Designing a nanobody against a DUF4154 domain

A tyrosine sat on a helix among valines, phenylalanines and asparagines, offering both an aromatic face and a polar tip. It belonged to our target, a DUF4154 domain-containing protein from Thioflexithrix psekupsensis.

The target sequence was: MLVGGLHSGSALANTSVADEYQVKAVFLYNFANFVKWPEKAFSDDDSFYICVYGKDPFKKNLDIAVQGEKVQGRHILIKRSNLLAELLNCQVLFVSDSEASDLKNILKDIGNRPILTVSDIVDFAQAGGIIEFYLQSSNVRLMVNLAAARQVDLVISANLLRVSKIVKE

The binder was a 119-residue nanobody, and it began as: QVQLVESGGGLVQPGGSLRLSCAASGFTVSDYDMYWVRQAPGKGPEWLSHMNSLHGSAKYTDSVKGRFTISRDNAKNTLYLQMNSLKPDDTAVYYCVALDLWEGGRYYWGQGTQVTVSS

The two are predicted to dock like this:
Amino acid sequence: MLVGGLHSGSALANTSVADEYQVKAVFLYNFANFVKWPEKAFSDDDSFYICVYGKDPFKKNLDIAVQGEKVQGRHILIKRSNLLAELLNCQVLFVSDSEASDLKNILKDIGNRPILTVSDIVDFAQAGGIIEFYLQSSNVRLMVNLAAARQVDLVISANLLRVSKIVKE
Amino acid sequence: QVQLVESGGGLVQPGGSLRLSCAASGFTVSDYDMYWVRQAPGKGPEWLSHMNSLHGSAKYTDSVKGRFTISRDNAKNTLYLQMNSLKPDDTAVYYCVALDLWEGGRYYWGQGTQVTVSS
């Protein structure tokens, strides 16, 4: 969505609601730098997996956001699948809204694996997911379930928490 | 107040080059994720290039990879797009865009500069 001012420049600086999945893709990349995984989360010294489960809303936005990037010496790689079992080695797992009706089973099947679960499914964080995207006045905001992160040995930086709403335990 | 002002557009023949500039004020260009976006007549926006704030690395969509180069000059608080090997399909209005990620994911847009590639 483009929201511009007048063509002549007298209303030059404009703001717009950011393209939702461009912003969320940039957030997923940034989470790699603001969350610390335990060493047991990595079976491969070279790879950091950001994964999308279900219907992919990011399209090219996610590939562009991580193109050529590394985190702590590991290459960031994208996986996309409609089969959760293929994504259980991921460090970041985005659960698409297409999977909302199965959310409880998904979280159960992930179990205690040190996976940063992220979604924009309504009440995802309350349900036991770790980071939920929600919209406030058309801005993308973060809801964090800190207890869920601790249960799987993920450490979320103070800087990320400072800009997030925290789920009550 | 965040402001972005693009310049350097114009008419150029196929195979030619242009350098677009985006002068930023009200923020430090290196603190924001910066983009070049174009919009051709009757088409949706095409996000061409991205320079992330975290590492300053540059990314490109396939249609411009190898032909366009995003860069910045922090001393002048200015973003650039060097466009080489221009084709008629590159004709569009080109926008500089800044993403304020941590304040809710808000984009700030410039006014745009017209690039026309024709013989």

Every structure and binding effect here was computed, and nothing was measured. Numbering ran sequentially along each chain, with no antibody scheme. A script chose the changes, making each on the best design so far, which I'll call the incumbent. Changes always refer to the binder. The starting nanobody had no reliable modelled position on the target.

We began with p.Leu54Asp/p.Arg106Pro, which underperformed in silico. A CDR2 leucine became a small acid, while a CDR3 arginine became a proline, which restricts the backbone. Neither version docked convincingly, and the blame could not be divided between the changes.

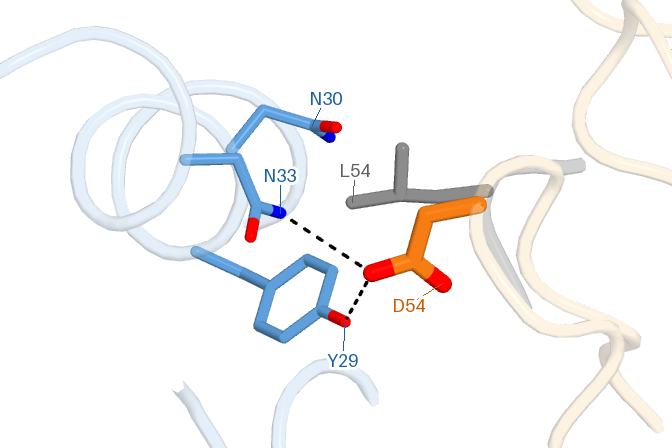
Here is p.Leu54Asp near target Tyr29, Asn30 and Asn33, with the old side chain gray, the new one orange and the target's residues blue, as in all the close-ups. Dashes in these pictures mark polar contacts in a single prediction; only those that persist from model to model count as bonds in the text.

On its own, p.Leu54Asn ranked lower than the incumbent. Asparagine is close to leucine in size, but replaces its oily tip with an amide. The placement stayed uncertain, so no particular contact could account for the drop.

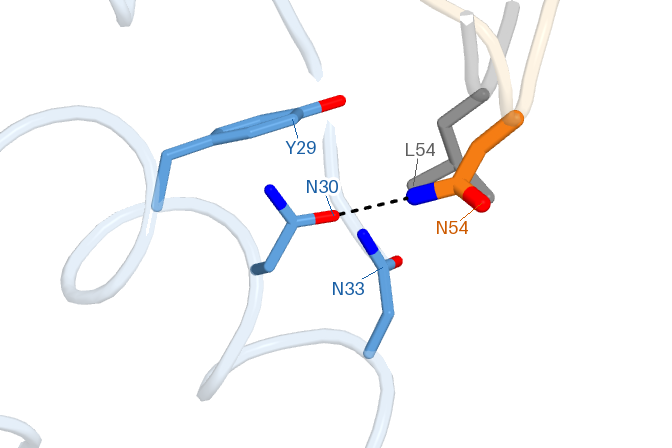
The change p.Leu54Asn is shown with target Tyr29, Asn30 and Asn33.

With p.Leu54Phe, the nanobody was predicted to bind worse. This kept the position hydrophobic while making it larger and flatter. There was still no trustworthy pose, but hydrophobicity alone did not seem to be enough.

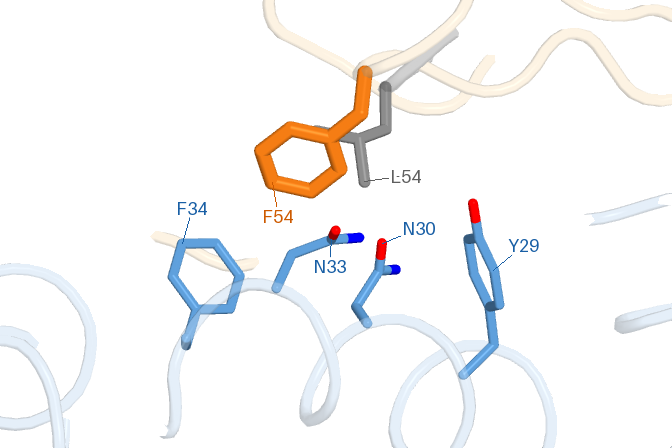
Target Tyr29, Asn30, Asn33 and Phe34 accompany p.Leu54Phe.

The design with p.His50Arg ranked lower. At the start of CDR2, a compact ring gave way to a long, positively charged chain. Without a dependable model of the complex, I could not tell whether size or charge mattered.

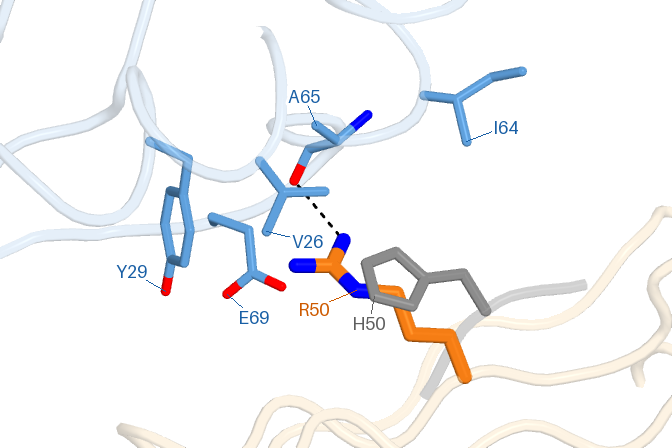
This view shows p.His50Arg with target Val26, Tyr29, Ile64, Ala65 and Glu69.

In CDR3, p.Gly105Phe underperformed the incumbent in silico. Replacing glycine with phenylalanine adds bulk and takes away backbone freedom. Either might have hindered the loop, though the docking remained too uncertain to say.

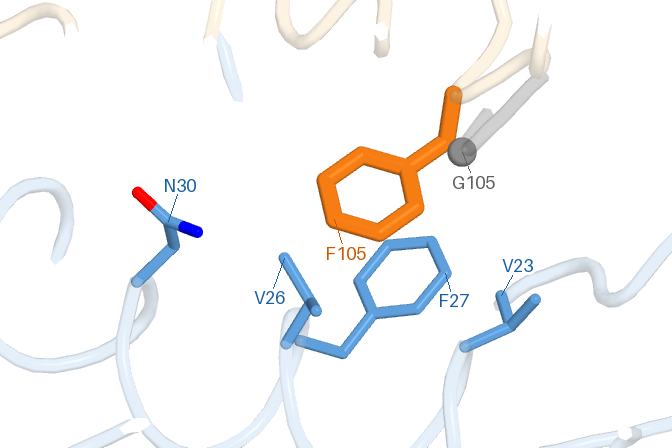
With the old binder laid onto the new pose, p.Gly105Phe appears beside target Val23, Val26, Phe27 and Asn30.

Back in CDR2, p.Ala58Lys left the ranking about where it was. A methyl group grew into a long, charged side chain without settling the nanobody on the target. The incumbent kept its alanine.

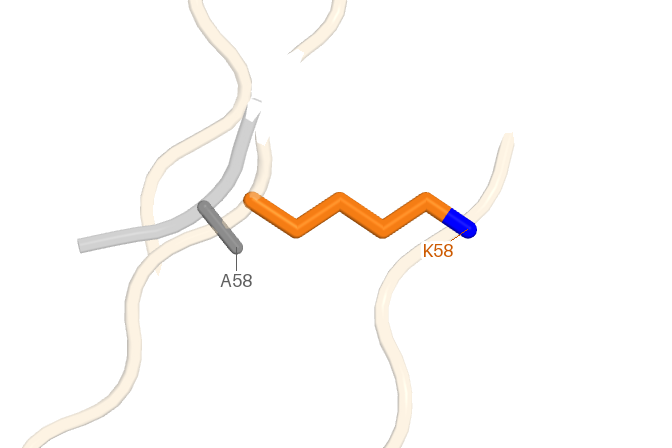
No target residue lies close enough to be drawn with p.Ala58Lys.

The pair p.His50Ile/p.Lys59Ile was predicted to bind worse. Both CDR2 positions traded a polar side chain for a branched hydrocarbon, and a positive charge was lost. No reliable interface emerged to show which change was responsible.

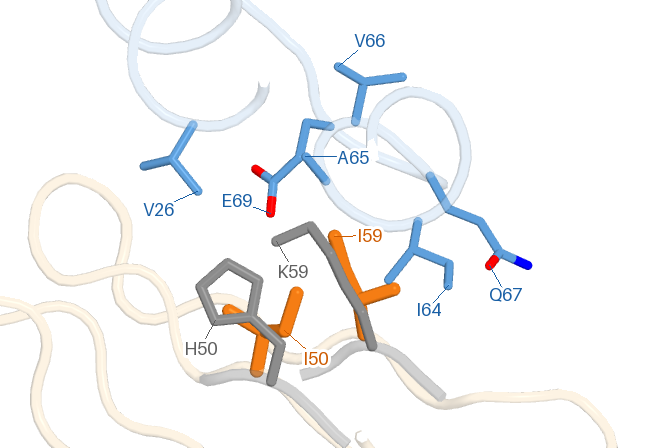
The pair p.His50Ile/p.Lys59Ile is drawn with target Val26, Ile64, Ala65, Val66, Gln67 and Glu69.

The design carrying p.Leu54Met ranked lower. Methionine is a gentle replacement, similarly hydrophobic but unbranched and more flexible. Leucine had now fared better than acidic, amide, aromatic and flexible alternatives, which hinted at a preference for its shape, although none of these models had a secure pose.

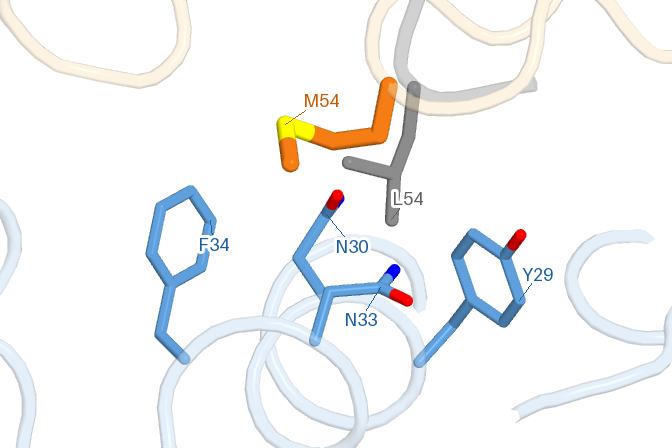
Here p.Leu54Met is seen with target Tyr29, Asn30, Asn33 and Phe34.

Next, p.Ala58Thr underperformed in silico. Threonine brings a hydroxyl and a branch close to the backbone. Since the longer lysine had been tolerated, size alone was an unlikely reason, and the uncertain docking offered no other. The starting sequence remained the incumbent.

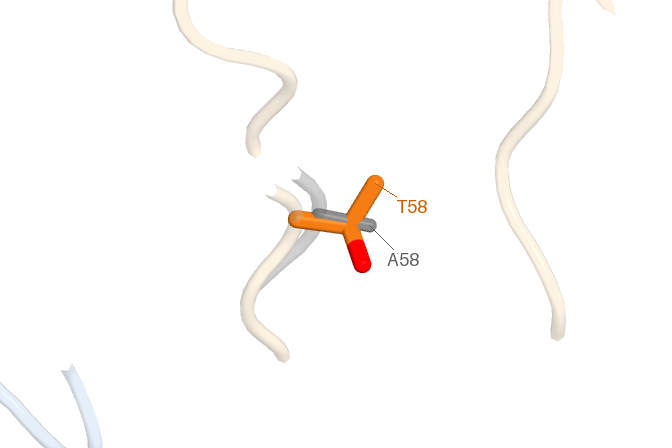
The old binder is laid onto the new pose for p.Ala58Thr, with no target residue near enough to draw.

With p.Asn52Asp, the modelled interface improved greatly. Turning this CDR2 amide into a carboxylate barely altered its shape, yet the nanobody now had a credible position on the target, with Asp52 resting against target Tyr29. It also lay near target Glu69, where like charges should repel, so its contacts did not explain the gain. Aspartate may have helped organize its own loop, but that was conjecture. This design became the incumbent.

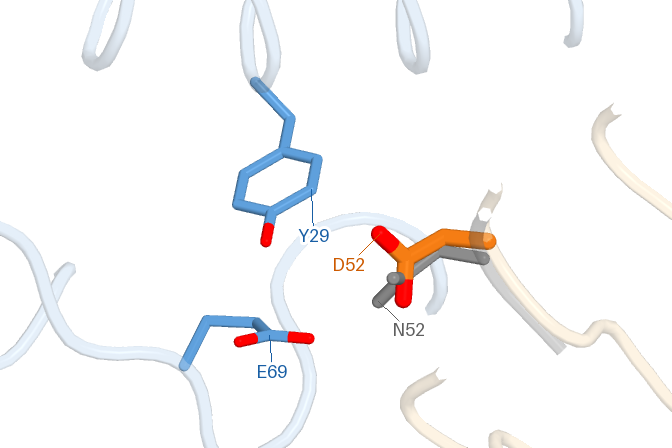
The change p.Asn52Asp is shown with target Tyr29 and Glu69.

The combination p.Asp52Phe/p.Glu103Gln ranked far lower. Phe52 kept the contact with target Tyr29, reached target Ala65 and removed the like-charge pairing. In CDR3, Glu103 had only grazed target Arg141, and Gln103 grazed both that residue and Asn139. Elsewhere, the binder's framework Trp47 lost its contact with target Gln22. Binder Lys59 came away from target Ile64, and its hydrogen bond moved from the backbone of Ala65 to that of Gln67.

The bulky ring may have disturbed the seating of CDR2, or the lost charge near Arg141 may have mattered. The changes came together, so neither could be singled out, and both were dropped.

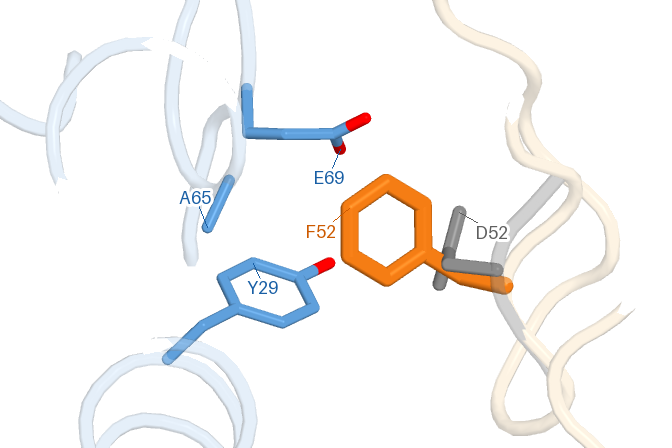
Target Tyr29, Ala65 and Glu69 are drawn around p.Asp52Phe.

The modelled interface deteriorated sharply with p.Gly104Gln. In CDR3, Gly104 had formed a backbone-to-backbone hydrogen bond with Val140, on a target strand. Gln104 instead bonded to target Asn139 through both backbone and side chain, and the pose shifted. Binder Gly105 took over the Val140 bond, while binder Arg106 and Tyr107 gained packing against target Asn139 and Gln22, respectively.

Across the interface, however, binder Lys59 left target Ile64 and Ala65, and binder Tyr60 lost its backbone hydrogen bond to target Gln67. I inferred that making room for a side chain beside the strand had cost more than the new contacts repaid. Glycine stayed.

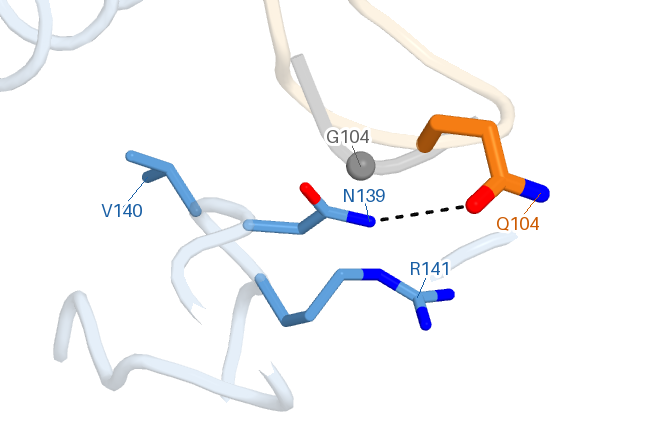
This view shows p.Gly104Gln with target Asn139, Val140 and Arg141.

The pair p.His55Lys/p.Tyr107Phe outperformed the incumbent in silico. In CDR2, His55 had hydrogen-bonded to target Tyr29, whereas Lys55 made a salt bridge with target Glu69 and a hydrogen bond to the backbone of target Lys70. In CDR3, losing the tyrosine hydroxyl removed a hydrogen bond to target Gln22, but Phe107 kept its packing on target Val23 and added Asp19. The pose moved, and a salt bridge between binder Asp62 and target Lys60 disappeared.

A positive charge plausibly suited the neighborhood of target Glu69 and binder Asp52, though neither change was tested alone. Both were carried into the new incumbent.

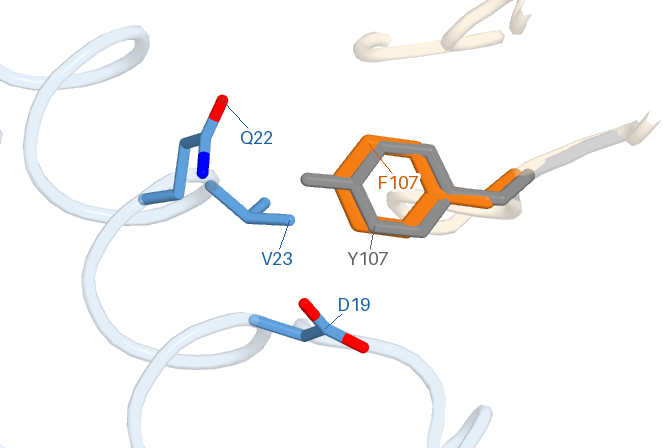
Here is p.Tyr107Phe with target Asp19, Gln22 and Val23.

The design with p.Leu99Ile/p.Gly104Leu was predicted to bind much worse. In CDR3, Leu99 had lain against target Val23 and Val26, while isoleucine, which branches nearer the backbone, reached only Val23. Leu104 leaned on target Arg141, but the glycine's backbone bond to Val140 was gone. Both replacements of Gly104 had now lost that residue's bond, suggesting little room for a side chain, although the isoleucine could also have contributed here. Neither change was kept.

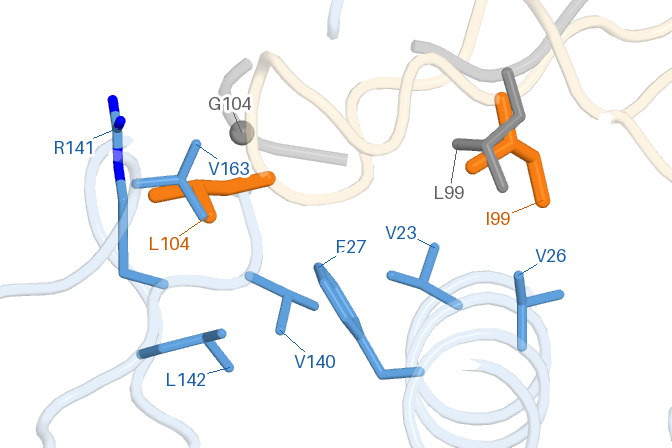
The pair p.Leu99Ile/p.Gly104Leu appears with target Val23, Val26, Phe27, Val140, Arg141, Leu142 and Val163.

The single change p.Leu99Met ranked higher. Methionine touched the same target residues as leucine, Val23 and Val26, so no new partner explained the improvement. Those valines lie about a helical turn apart, and a flexible, unbranched chain may have fitted across them more comfortably. That reading also agreed with isoleucine's failure to reach Val26. Met99 joined the incumbent.

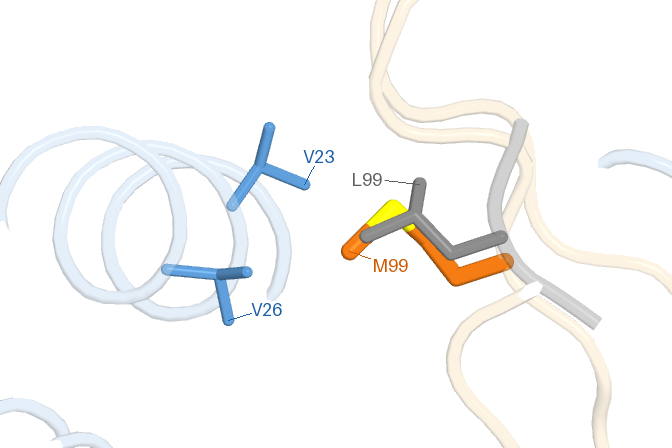
Target Val23 and Val26 are shown beside p.Leu99Met.

With p.Phe107His, predicted binding was essentially unchanged. The smaller, more polar ring gave up packing on target Asp19 and Val23 and made a hydrogen bond to Gln22, as tyrosine once had. Binder Asp52 also lost its contact with target Tyr29. Gains and losses may have roughly balanced, and the incumbent retained phenylalanine.

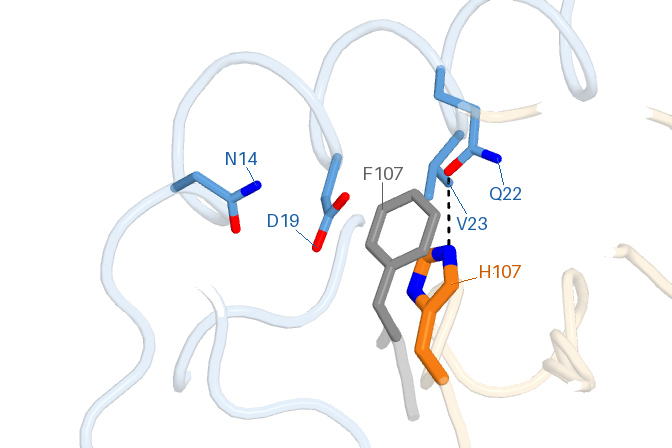
The change p.Phe107His is drawn with target Asn14, Asp19, Gln22 and Val23.

The design with p.Leu101Met ranked far lower. Like the leucine before it, this CDR3 methionine contacted target Val26, Phe27 and Asn30. But the pose shifted, and neighboring binder Trp102 lost its packing against Asn30. The contacts only partly explained so large a fall; perhaps leucine's branched shape had held the loop and its tryptophan in place. The same substitution had thus gone opposite ways just two residues apart, and Leu101 stayed.

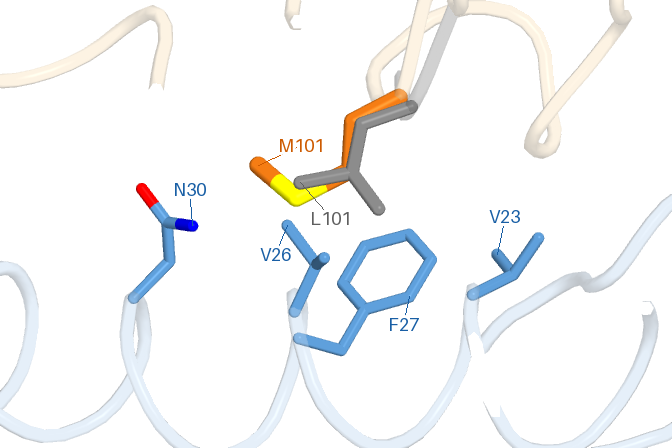
Here p.Leu101Met is seen with target Val23, Val26, Phe27 and Asn30.

The best design overall therefore carried p.Asn52Asp/p.His55Lys/p.Leu99Met/p.Tyr107Phe. It ranked far above the start and had a confidently predicted interface.

Its sequence was: QVQLVESGGGLVQPGGSLRLSCAASGFTVSDYDMYWVRQAPGKGPEWLSHMDSLKGSAKYTDSVKGRFTISRDNAKNTLYLQMNSLKPDDTAVYYCVAMDLWEGGRFYWGQGTQVTVSS

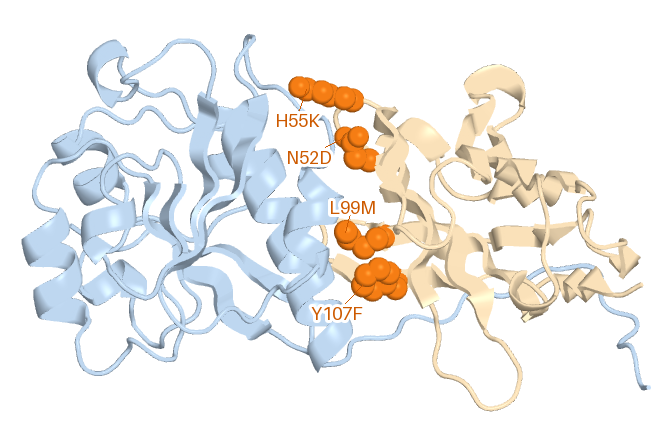
The whole final complex is shown with the target pale blue, the binder pale orange and the side chains that differ from the start as orange spheres.

So what did this target want from a binder? The predictions favored closely fitted hydrophobic side chains along the helix bearing Tyr29. Binder Met99 covered Val23 and Val26, Leu101 covered Val26, Phe27 and Asn30, and Leu54 lay against Tyr29, Asn30, Asn33 and Phe34. Binder Trp102, never varied, contacted Phe27, Asn30, Phe34 and Val163. Toward the start of the helix, framework Trp47 met target Gln22, and position 107 accepted either a phenylalanine for packing or a histidine for hydrogen bonding.

Around that core, the models favored polar anchors. In the final complex, binder Ser57 hydrogen-bonded to target Glu69, and Lys59 formed a salt bridge with it while also contacting Ile64, Ala65 and Gln67. Binder Lys55 bonded to the backbone of target Lys70, and the backbone of binder Tyr60 bonded to target Gln67. Position 52 did best as aspartate despite the nearby acid, and position 104 as glycine, with its backbone paired to target Val140.

The predictions argued against adding a side chain at 104, against replacing Leu101 with methionine and, more tentatively, against replacing Leu54. Above all, they favored keeping CDR2 and CDR3 seated together, with each hydrophobic side chain matched in shape to its own patch of the helix.